# Side-chain replacements in a nanobody designed against RelE

The target is RelE, the mRNA-degrading toxin of a Bacteroidota RelBE system: MSFEIFTIPPFDKQLKALSKMYSSIKRDYDELLTELETDPLIGVAIGNQCRKLRMKISSKNKGKSGGGRVIAYVAISKNSVYLLAIYDKSEKETVSEKEISALLKFIED

The starting nanobody is: EVQLVESGGGVVQPGGSLRLSCVASRIIFGLTRLAWYRQTPGNQRDWLATITSRGTTNYADSVKGRFTVSRDNAKNTVYLQMNSLRPEDTALYYCRDKVSGYWGQGTLVTVSS

Predicted starting complex, target first:
């Protein structure tokens, strides 16, 4: 059984910005999508059916900390994952519960 | 920059068939995940089907069994075969590259008796 992966407009904007900063983003993101299709429950649960996922940024230099982070909402009953946010960990520490609540308003079935 | 061009839309009678094409350029097609959406006036775009670079497909319940997505990597093209069309399938149909987030311009499908 495979899960379908959706995005919301704020995520799309963040992904586009990140891909302009790092040449590897499309490849790294495609790899993450492949993992999610196989196992939508990767990463760490952070409440509201949301999970925080790690994504490598392969073109990032060794002198920079960490890779990317992705916030996902997992609707198991609908075999669906919604990607809410994506960011460089060195630029953003995390996403607040208030921010997550706002992002969840973009989801419709 | 990514370019996606849909074609194959038109007018068809209920019960009929159409095949839509989405030709992609300026994209590493082997890394693409292409999806079909449709939109009626005043509504959000509804997801219909996805095909991954490796050929794995997934479908919305509303079109399972009637619509088939396929790809021809040599032509950088993804197809949507639509069978048993109904008036409620009337919409503007879009393809999207899920990795880059880019959309095509859309092709209109009208199902009318």
């Amino acid at each position: 059984m495979s899960f379908e992966i959706f995005t919301i407009p704020p995520f799309d904007k963040q992904l586009k910005a990140l891909s302009k900063m790092y040449s590897s983003i499309k490849r790294d993101y495609d790899e993450l999508l492949t993992e999610l299709e196989t196992d939508p429950l990767i990463g760490v649960a952070i409440g509201n059916q949301c999970r925080k996922l790690r994504m490598k940024i392969s073109s990032k230099n060794k002198g920079k900390s960490g890779g990317g982070r992705v916030i996902a909402y997992v609707a198991i009953s609908k075999n669906s994952v919604y990607l809410l946010a994506i960011y460089d960990k060195s630029e953003k520490e995390t996403v607040s519960e208030k921010e997550i609540s706002a992002l969840l308003k973009f989801i419709e079935d | 920059e990514v370019q996606l061009v849909e074609s194959g839309g038109g007018v068809v009678q209920p019960g009929g068939s159409l095949r839509l094409s989405c030709v992609a350029s300026r994209i590493i097609f082997g890394l693409t995940r292409l999806a079909w959406y449709r939109q009626t006036p005043g509504n959000q775009r509804d997801w219909l089907a996805t095909i991954t670079s490796r050929g794995t497909t997934n479908y919305a319940d509303s079109v399972k069994g009637r619509f088939t997505v396929s790809r021809d990597n040599a032509k950088n093209t993804v197809y949507l075969q639509m069978n048993s069309l109904r008036p409620e399938d009337t919409a503007l149909y879009y393809c999207r590259d899920k990795v880059s987030g880019y959309w095509g311009q859309g092709t209109l499908v009208t199902v009318s008796s």

The site includes the target's strand from Glu4 to Thr7, loop residues Ser2 and Phe3, and helical residues including Asp12, Lys26, Asp30, Leu33, Thr34 and Glu37. Numbering is sequential along each chain rather than by an antibody scheme. All structures and binding effects here are computed, not measured.

Each step alters the current lead, the best design so far. Residues belong to the binder unless identified as the target's.

## Step 1

Do glutamate in place of Asn58 (CDR2) and glutamine in place of Tyr102 (CDR3) leave binding unchanged?

Prediction: No, binding drops sharply, and the starting design stays. Asn58 hydrogen-bonds to target Glu4, while Tyr102 only grazes target Lys16. The variant has no reliable pose. A carboxylate beside Glu4 may be repelled, though either replacement could be responsible.

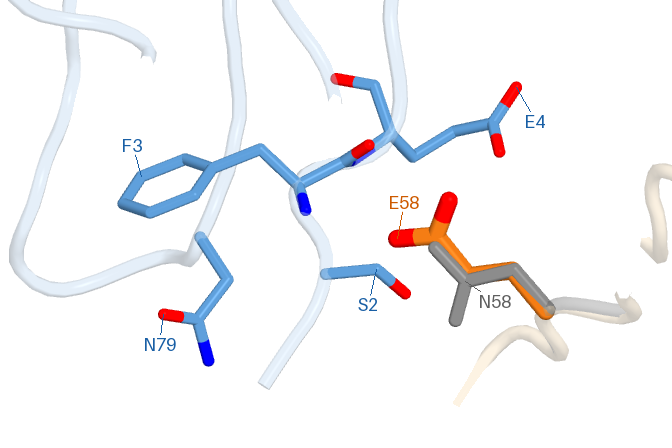
Glutamate in place of Asn58, overlaid on the earlier pose near target Ser2, Phe3 and Glu4, with the old side chain gray, the new one orange and target residues blue. In every panel, a dashed line is a polar contact in that particular model; a bond that most other predictions lack is treated as absent in the text.

## Step 2

Is lysine in place of Ser53 (CDR2) deleterious to binding?

Prediction: Yes, severely, and it is dropped. Ser53 brushes target Asp30, and the variant cannot be placed with confidence. Lysine would seem to suit an acidic neighbor, so the contacts do not explain this loss.

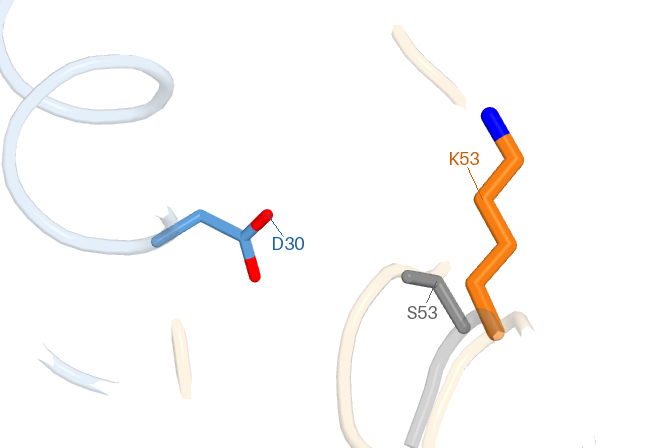
Lysine in place of Ser53, overlaid on the earlier pose near target Asp30.

## Step 3

Will glutamine in place of Arg33 (CDR1) and tyrosine in place of Lys98 (CDR3) let the binder engage the target more strongly?

Prediction: No, far less strongly, and neither is kept. Arg33 forms salt bridges with target Asp30 and Glu37, hydrogen-bonds to target Thr34 and the Asp30 backbone, and rests against target Leu33. Lys98 pairs with target Glu4 and hydrogen-bonds to the target's Ile5 backbone. No dependable pose remains, plausibly because neutral side chains cannot form those salt bridges.

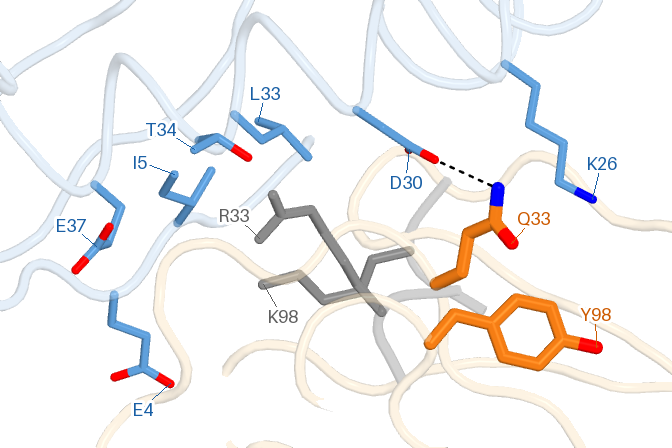
Glutamine in place of Arg33 and tyrosine in place of Lys98, with target Glu4, Ile5, Asp30 and Glu37.

## Step 4

Do valine in place of Leu31 (CDR1), alanine in place of Val99 and aspartate in place of Ser100 (both CDR3) leave binding unchanged?

Prediction: No, binding falls steeply, so the current lead stands. Val99 sits against target Lys26, which Ser100 just reaches, and Leu31 grazes target Asp30. The variant's pose is uncertain. Alanine may offer too little packing surface, but the three effects cannot be separated.

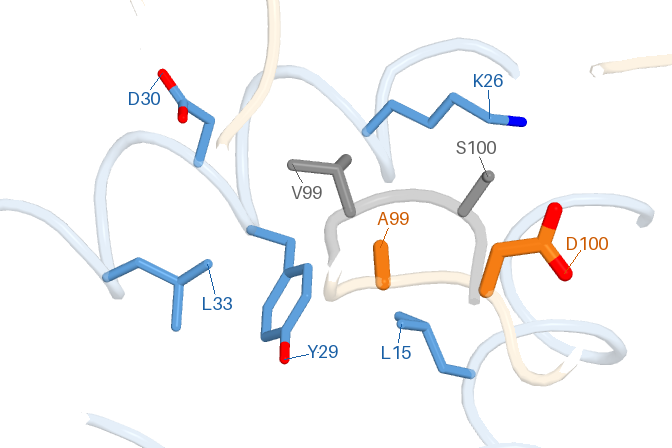
Alanine in place of Val99 and aspartate in place of Ser100, overlaid on the earlier pose near target Lys26, Tyr29 and Asp30.

## Step 5

Is isoleucine in place of Arg96 (CDR3) deleterious to binding?

Prediction: Yes, deleterious, and arginine stays. Arg96 forms a salt bridge with target Asp12, which a short hydrocarbon side chain cannot do. The variant has no trustworthy pose, suggesting that this charge pair helps hold the complex together.

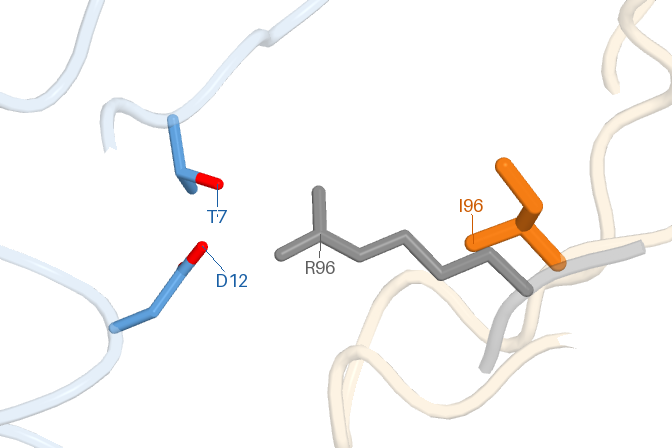
Isoleucine in place of Arg96, with target Thr7 and Asp12.

## Step 6

Will tyrosine in place of Asn58 let the binder engage the target more strongly?

Prediction: No, much less strongly, and it is set aside. The compact asparagine hydrogen-bonds to target Glu4, whereas the tyrosine variant finds no convincing pose. An aromatic ring may be too bulky here.

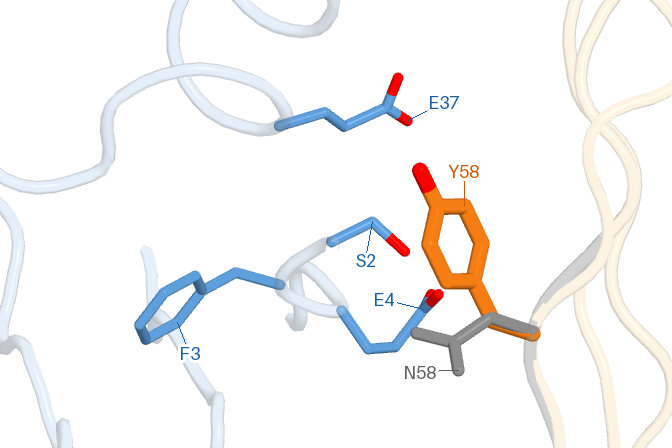
Tyrosine in place of Asn58, overlaid on the earlier pose near target Ser2, Phe3 and Glu4.

## Step 7

Does serine in place of Gly30 (CDR1) leave binding unchanged?

Prediction: No, binding goes up, and this becomes the current lead. Neither residue makes a lasting contact with the target, so contacts do not account for the gain. Serine is less flexible than glycine and might steady the loop.

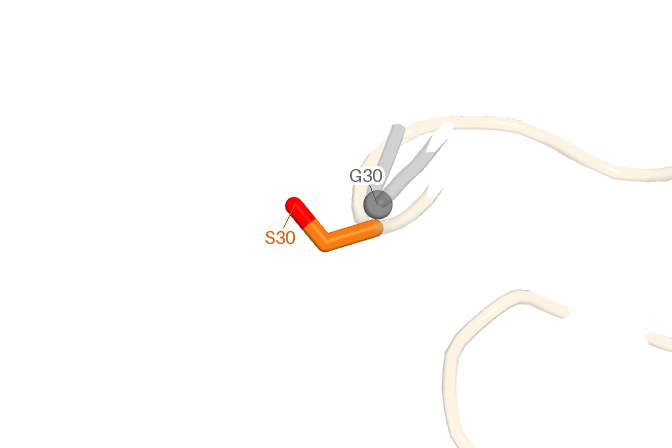
Serine in place of Gly30, with no target residue close enough to show.

## Step 8

Are tyrosine in place of Leu31, phenylalanine in place of Arg33 and serine in place of Asn58 deleterious to binding?

Prediction: Yes, strongly, and all are discarded. Leu31 makes only a glancing contact with target Asp30, and Asn58 bonds to target Glu4. The variant has no reliable pose. Phenylalanine cannot reproduce Arg33's salt bridges to target Asp30 and Glu37, a likely but unproven cause.

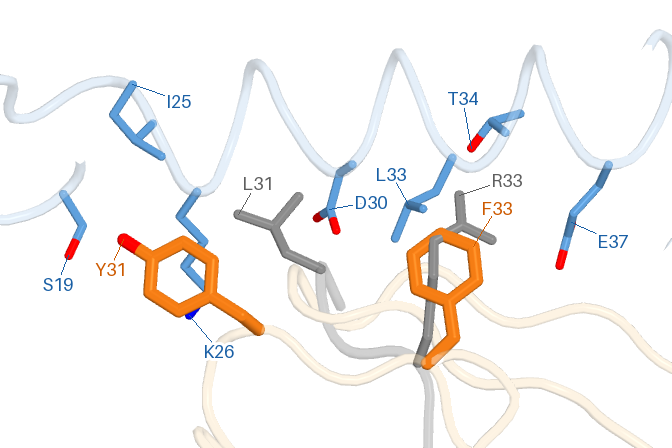
Phenylalanine in place of Arg33 and tyrosine in place of Leu31, with target Lys26, Asp30, Leu33 and Glu37.

## Step 9

Will arginine in place of Ser30 and isoleucine in place of Leu31 let the binder engage the target more strongly?

Prediction: No, far less strongly, and the current lead holds. Ser30 has no persistent target contact and Leu31 only skims target Asp30, yet the variant cannot be confidently placed. These sparse contacts leave the loss unexplained, though CDR1 may change shape.

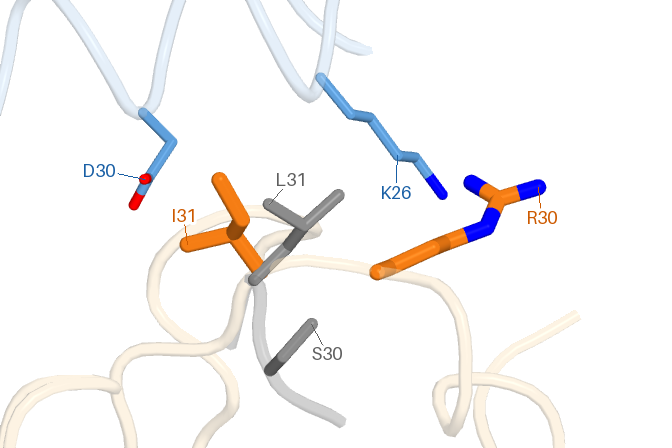
Arginine in place of Ser30 and isoleucine in place of Leu31, with target Lys26 and Asp30.

## Step 10

Does asparagine in place of both Thr52 and Arg54 (CDR2) leave binding unchanged?

Prediction: No, binding rises, and both replacements enter the current lead. Thr52 only grazes target Glu37, while Asn52 packs against it. Arg54's hydrogen bond to target Thr34 disappears, and Asn54 makes no steady contact. New hydrogen bonds also join Ser53 to target Glu37 and Asn58 to target Ser2, suggesting that the loop as a whole sits better.

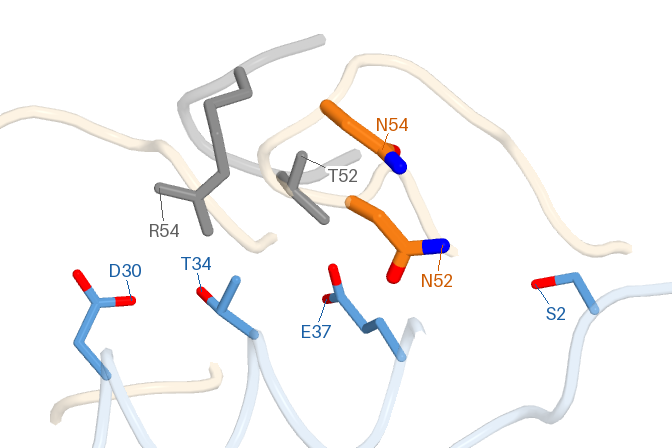
Asparagine in place of Thr52 and Arg54, with target Asp30, Thr34 and Glu37.

## Step 11

Are aspartate in place of Phe29 (CDR1) and glutamate in place of Arg33 deleterious to binding?

Prediction: Yes, severely, and neither is retained. Phe29 lies against target Lys26, and Arg33 bridges target Asp30 and Glu37. No credible pose emerges. Glutamate facing two carboxylates is probably repelled, although aspartate may contribute to the loss.

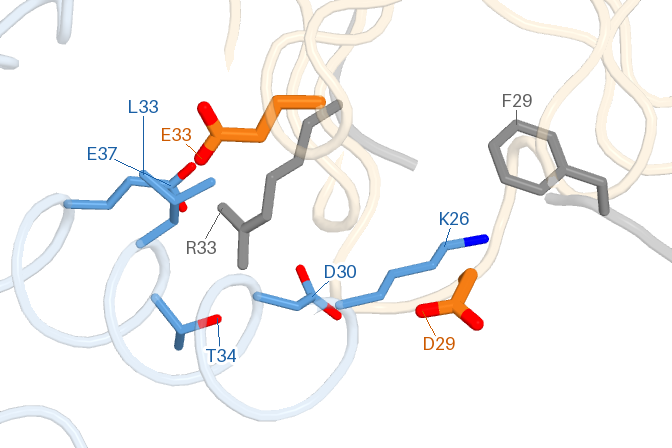
Glutamate in place of Arg33 and aspartate in place of Phe29, overlaid on the earlier pose near target Lys26, Asp30 and Glu37.

## Step 12

Will threonine in place of Asn52, serine in place of Asn58 and isoleucine in place of Val99 let the binder engage the target more strongly?

Prediction: No, much less strongly, so nothing carries forward. In the current lead, Asn52 meets target Glu37, Asn58 hydrogen-bonds to target Ser2 and Glu4, and Val99 nestles against target Lys26 and Asp30. The variant's pose is unresolved. Modest changes in size at three contact points may together spoil the fit.

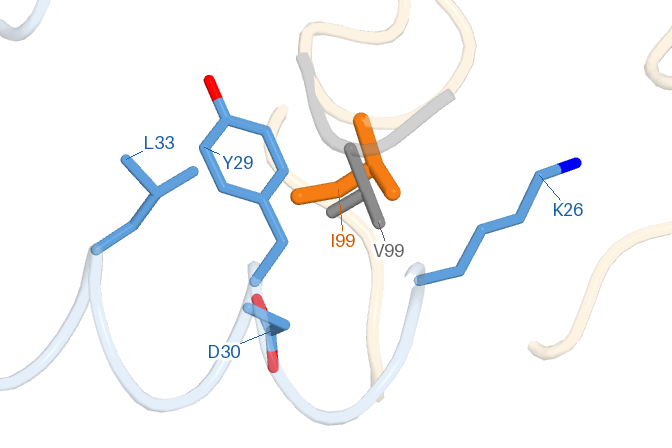
Isoleucine in place of Val99, with target Lys26, Tyr29, Asp30 and Leu33.

## Step 13

Do glycine in place of Phe29, lysine in place of Ser53 and isoleucine in place of Asn58 leave binding unchanged?

Prediction: No, binding goes up, and all three join the current lead. Glycine gives up Phe29's contact with target Lys26. Position 53 trades a hydrogen bond to target Glu37 for a salt bridge to target Asp30. Ile58 packs against target Ser2, replacing hydrogen bonds to Ser2 and Glu4.

No single replacement can claim the gain. The same lysine fares badly in step 2, so its surroundings seem to matter. Perhaps it is easier to accommodate without the neighboring Arg54, which pairs with target Asp30 in the starting design.

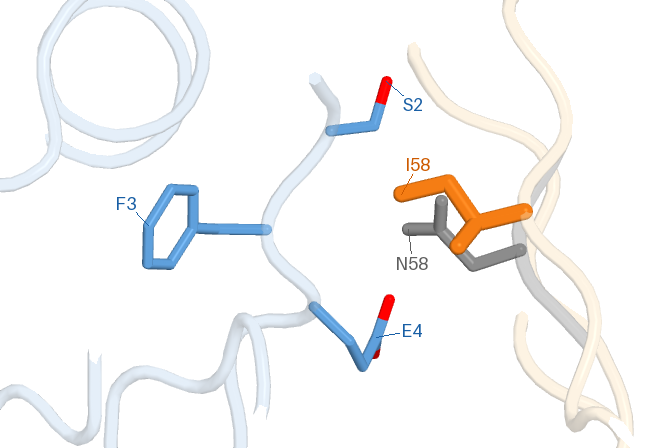
Isoleucine in place of Asn58, with target Ser2, Phe3 and Glu4.

## Step 14

Are valine in place of Ile58 and arginine in place of Lys98 deleterious to binding?

Prediction: Yes, deleterious, and both are dropped. Val58 keeps the contact with target Ser2 and adds target Phe3. Arg98 keeps the salt bridge to target Glu4 and adds one to target Glu37, but loses the hydrogen bond to the target's Ile5 backbone. That bond may matter more than the new contacts, though valine's part is unknown.

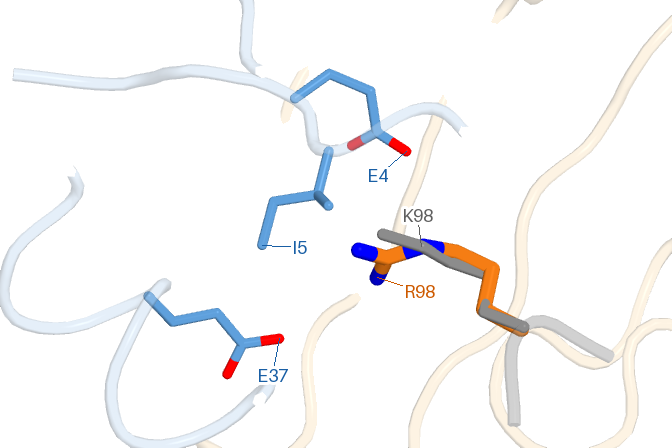
Arginine in place of Lys98, with target Glu4, Ile5 and Glu37.

## Step 15

Will lysine in place of Arg33 and glutamate in place of Lys98 let the binder engage the target more strongly?

Prediction: No, far less strongly, and the current lead remains. The variant lacks a dependable pose. Lysine keeps Arg33's charge but not the broad guanidinium group suited to reaching target Asp30, Thr34 and Glu37 together. Glutamate puts a like charge where Lys98 pairs with target Glu4. Either could be responsible.

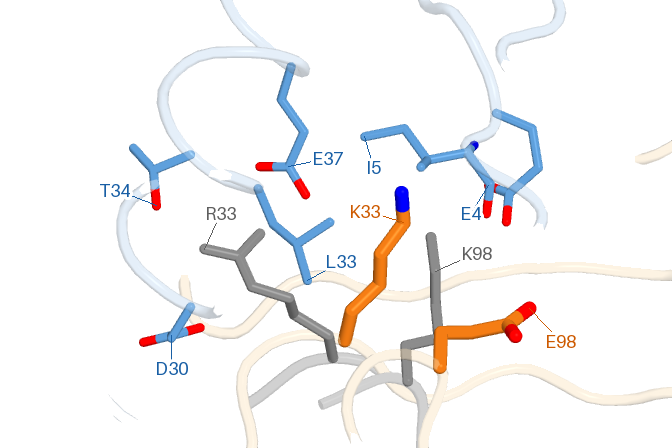
Lysine in place of Arg33 and glutamate in place of Lys98, overlaid on the earlier pose near target Glu4, Asp30 and Glu37.

## Step 16

Do tyrosine in place of Arg33 and phenylalanine in place of Ile58 leave binding unchanged?

Prediction: No, binding drops sharply, and neither is adopted. Tyr33 still rests on target Leu33 but loses all of arginine's salt bridges and hydrogen bonds. Phe58 extends its packing from target Ser2 to Phe3 and Glu4. That extra contact apparently cannot offset the lost polar network, and the ring may itself fit poorly.

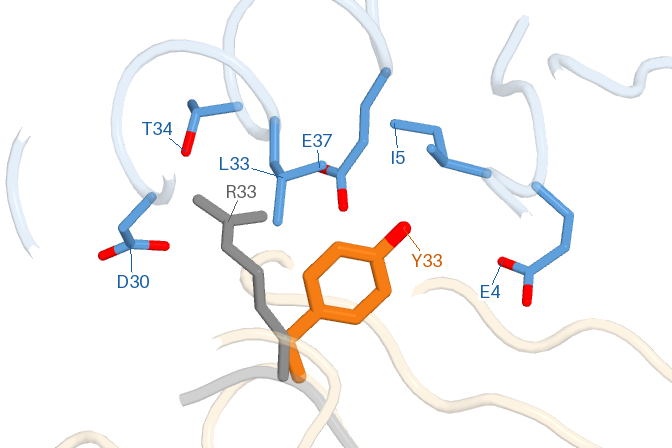
Tyrosine in place of Arg33, with target Asp30, Leu33, Thr34 and Glu37.

## Step 17

Are leucine in place of Ile28 (CDR1), tyrosine in place of Arg33 and glutamine in place of Asn52 deleterious to binding?

Prediction: Yes, strongly, and the current lead is unchanged. Ile28 has no steady target contact, while Asn52 packs against target Glu37. The variant cannot be reliably positioned. Losing Arg33's charge beside target Asp30 and Glu37 is again the likeliest cause, though it is not isolated.

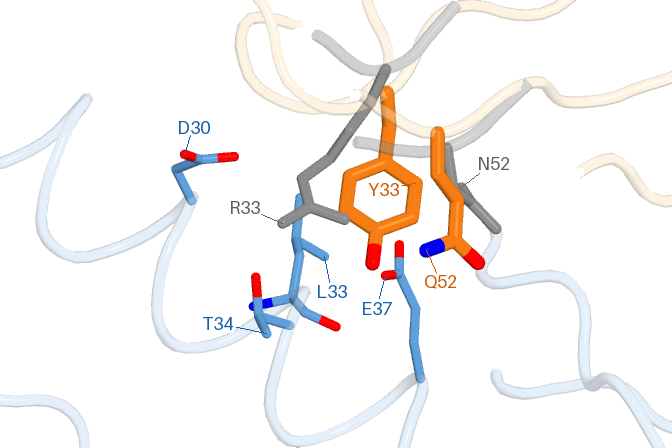
Tyrosine in place of Arg33 and glutamine in place of Asn52, overlaid on the earlier pose near target Asp30, Leu33 and Glu37.

## Which design is best overall?

The design from step 13 carries Gly29, Ser30, Asn52, Lys53, Asn54 and Ile58. It has a confidently modelled interface and is predicted to bind far better than the starting nanobody.

Its sequence is: EVQLVESGGGVVQPGGSLRLSCVASRIIGSLTRLAWYRQTPGNQRDWLATINKNGTTIYADSVKGRFTVSRDNAKNTVYLQMNSLRPEDTALYYCRDKVSGYWGQGTLVTVSS

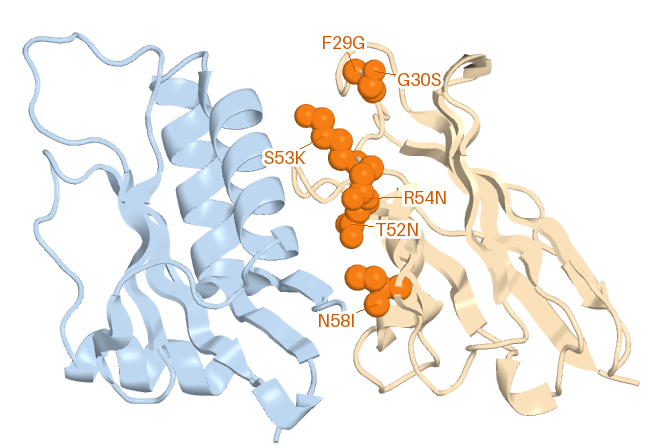
The final complex, with the target pale blue, the binder pale orange and side chains that differ from the start as orange spheres.

## What does this target want from a binder?

The predictions favor positive side chains matched to the target's carboxylates. Arg33 spans target Asp30, Thr34 and Glu37. Lys98 links target Glu4 and the Ile5 backbone, and Arg96 reaches target Asp12 and Thr7. Every variant that replaces one of these is predicted to bind less well, although only Arg96 is tested alone. Lys53 adds a salt bridge to target Asp30, but is favored only in the company of other changes.

Around these charges, the models favor close packing: Val99 against target Lys26 and Asp30, Asn52 against target Glu37, and Ile58 against target Ser2. Framework Trp47 covers target Glu4 and Phe6, and Thr50 hydrogen-bonds to target Glu4, though neither is varied. Serine is preferred over glycine at binder position 30 despite making no steady contact.

The predictions argue against acidic residues facing the target's carboxylates, aromatic rings at binder positions 33 and 58, and treating lysine and arginine as interchangeable.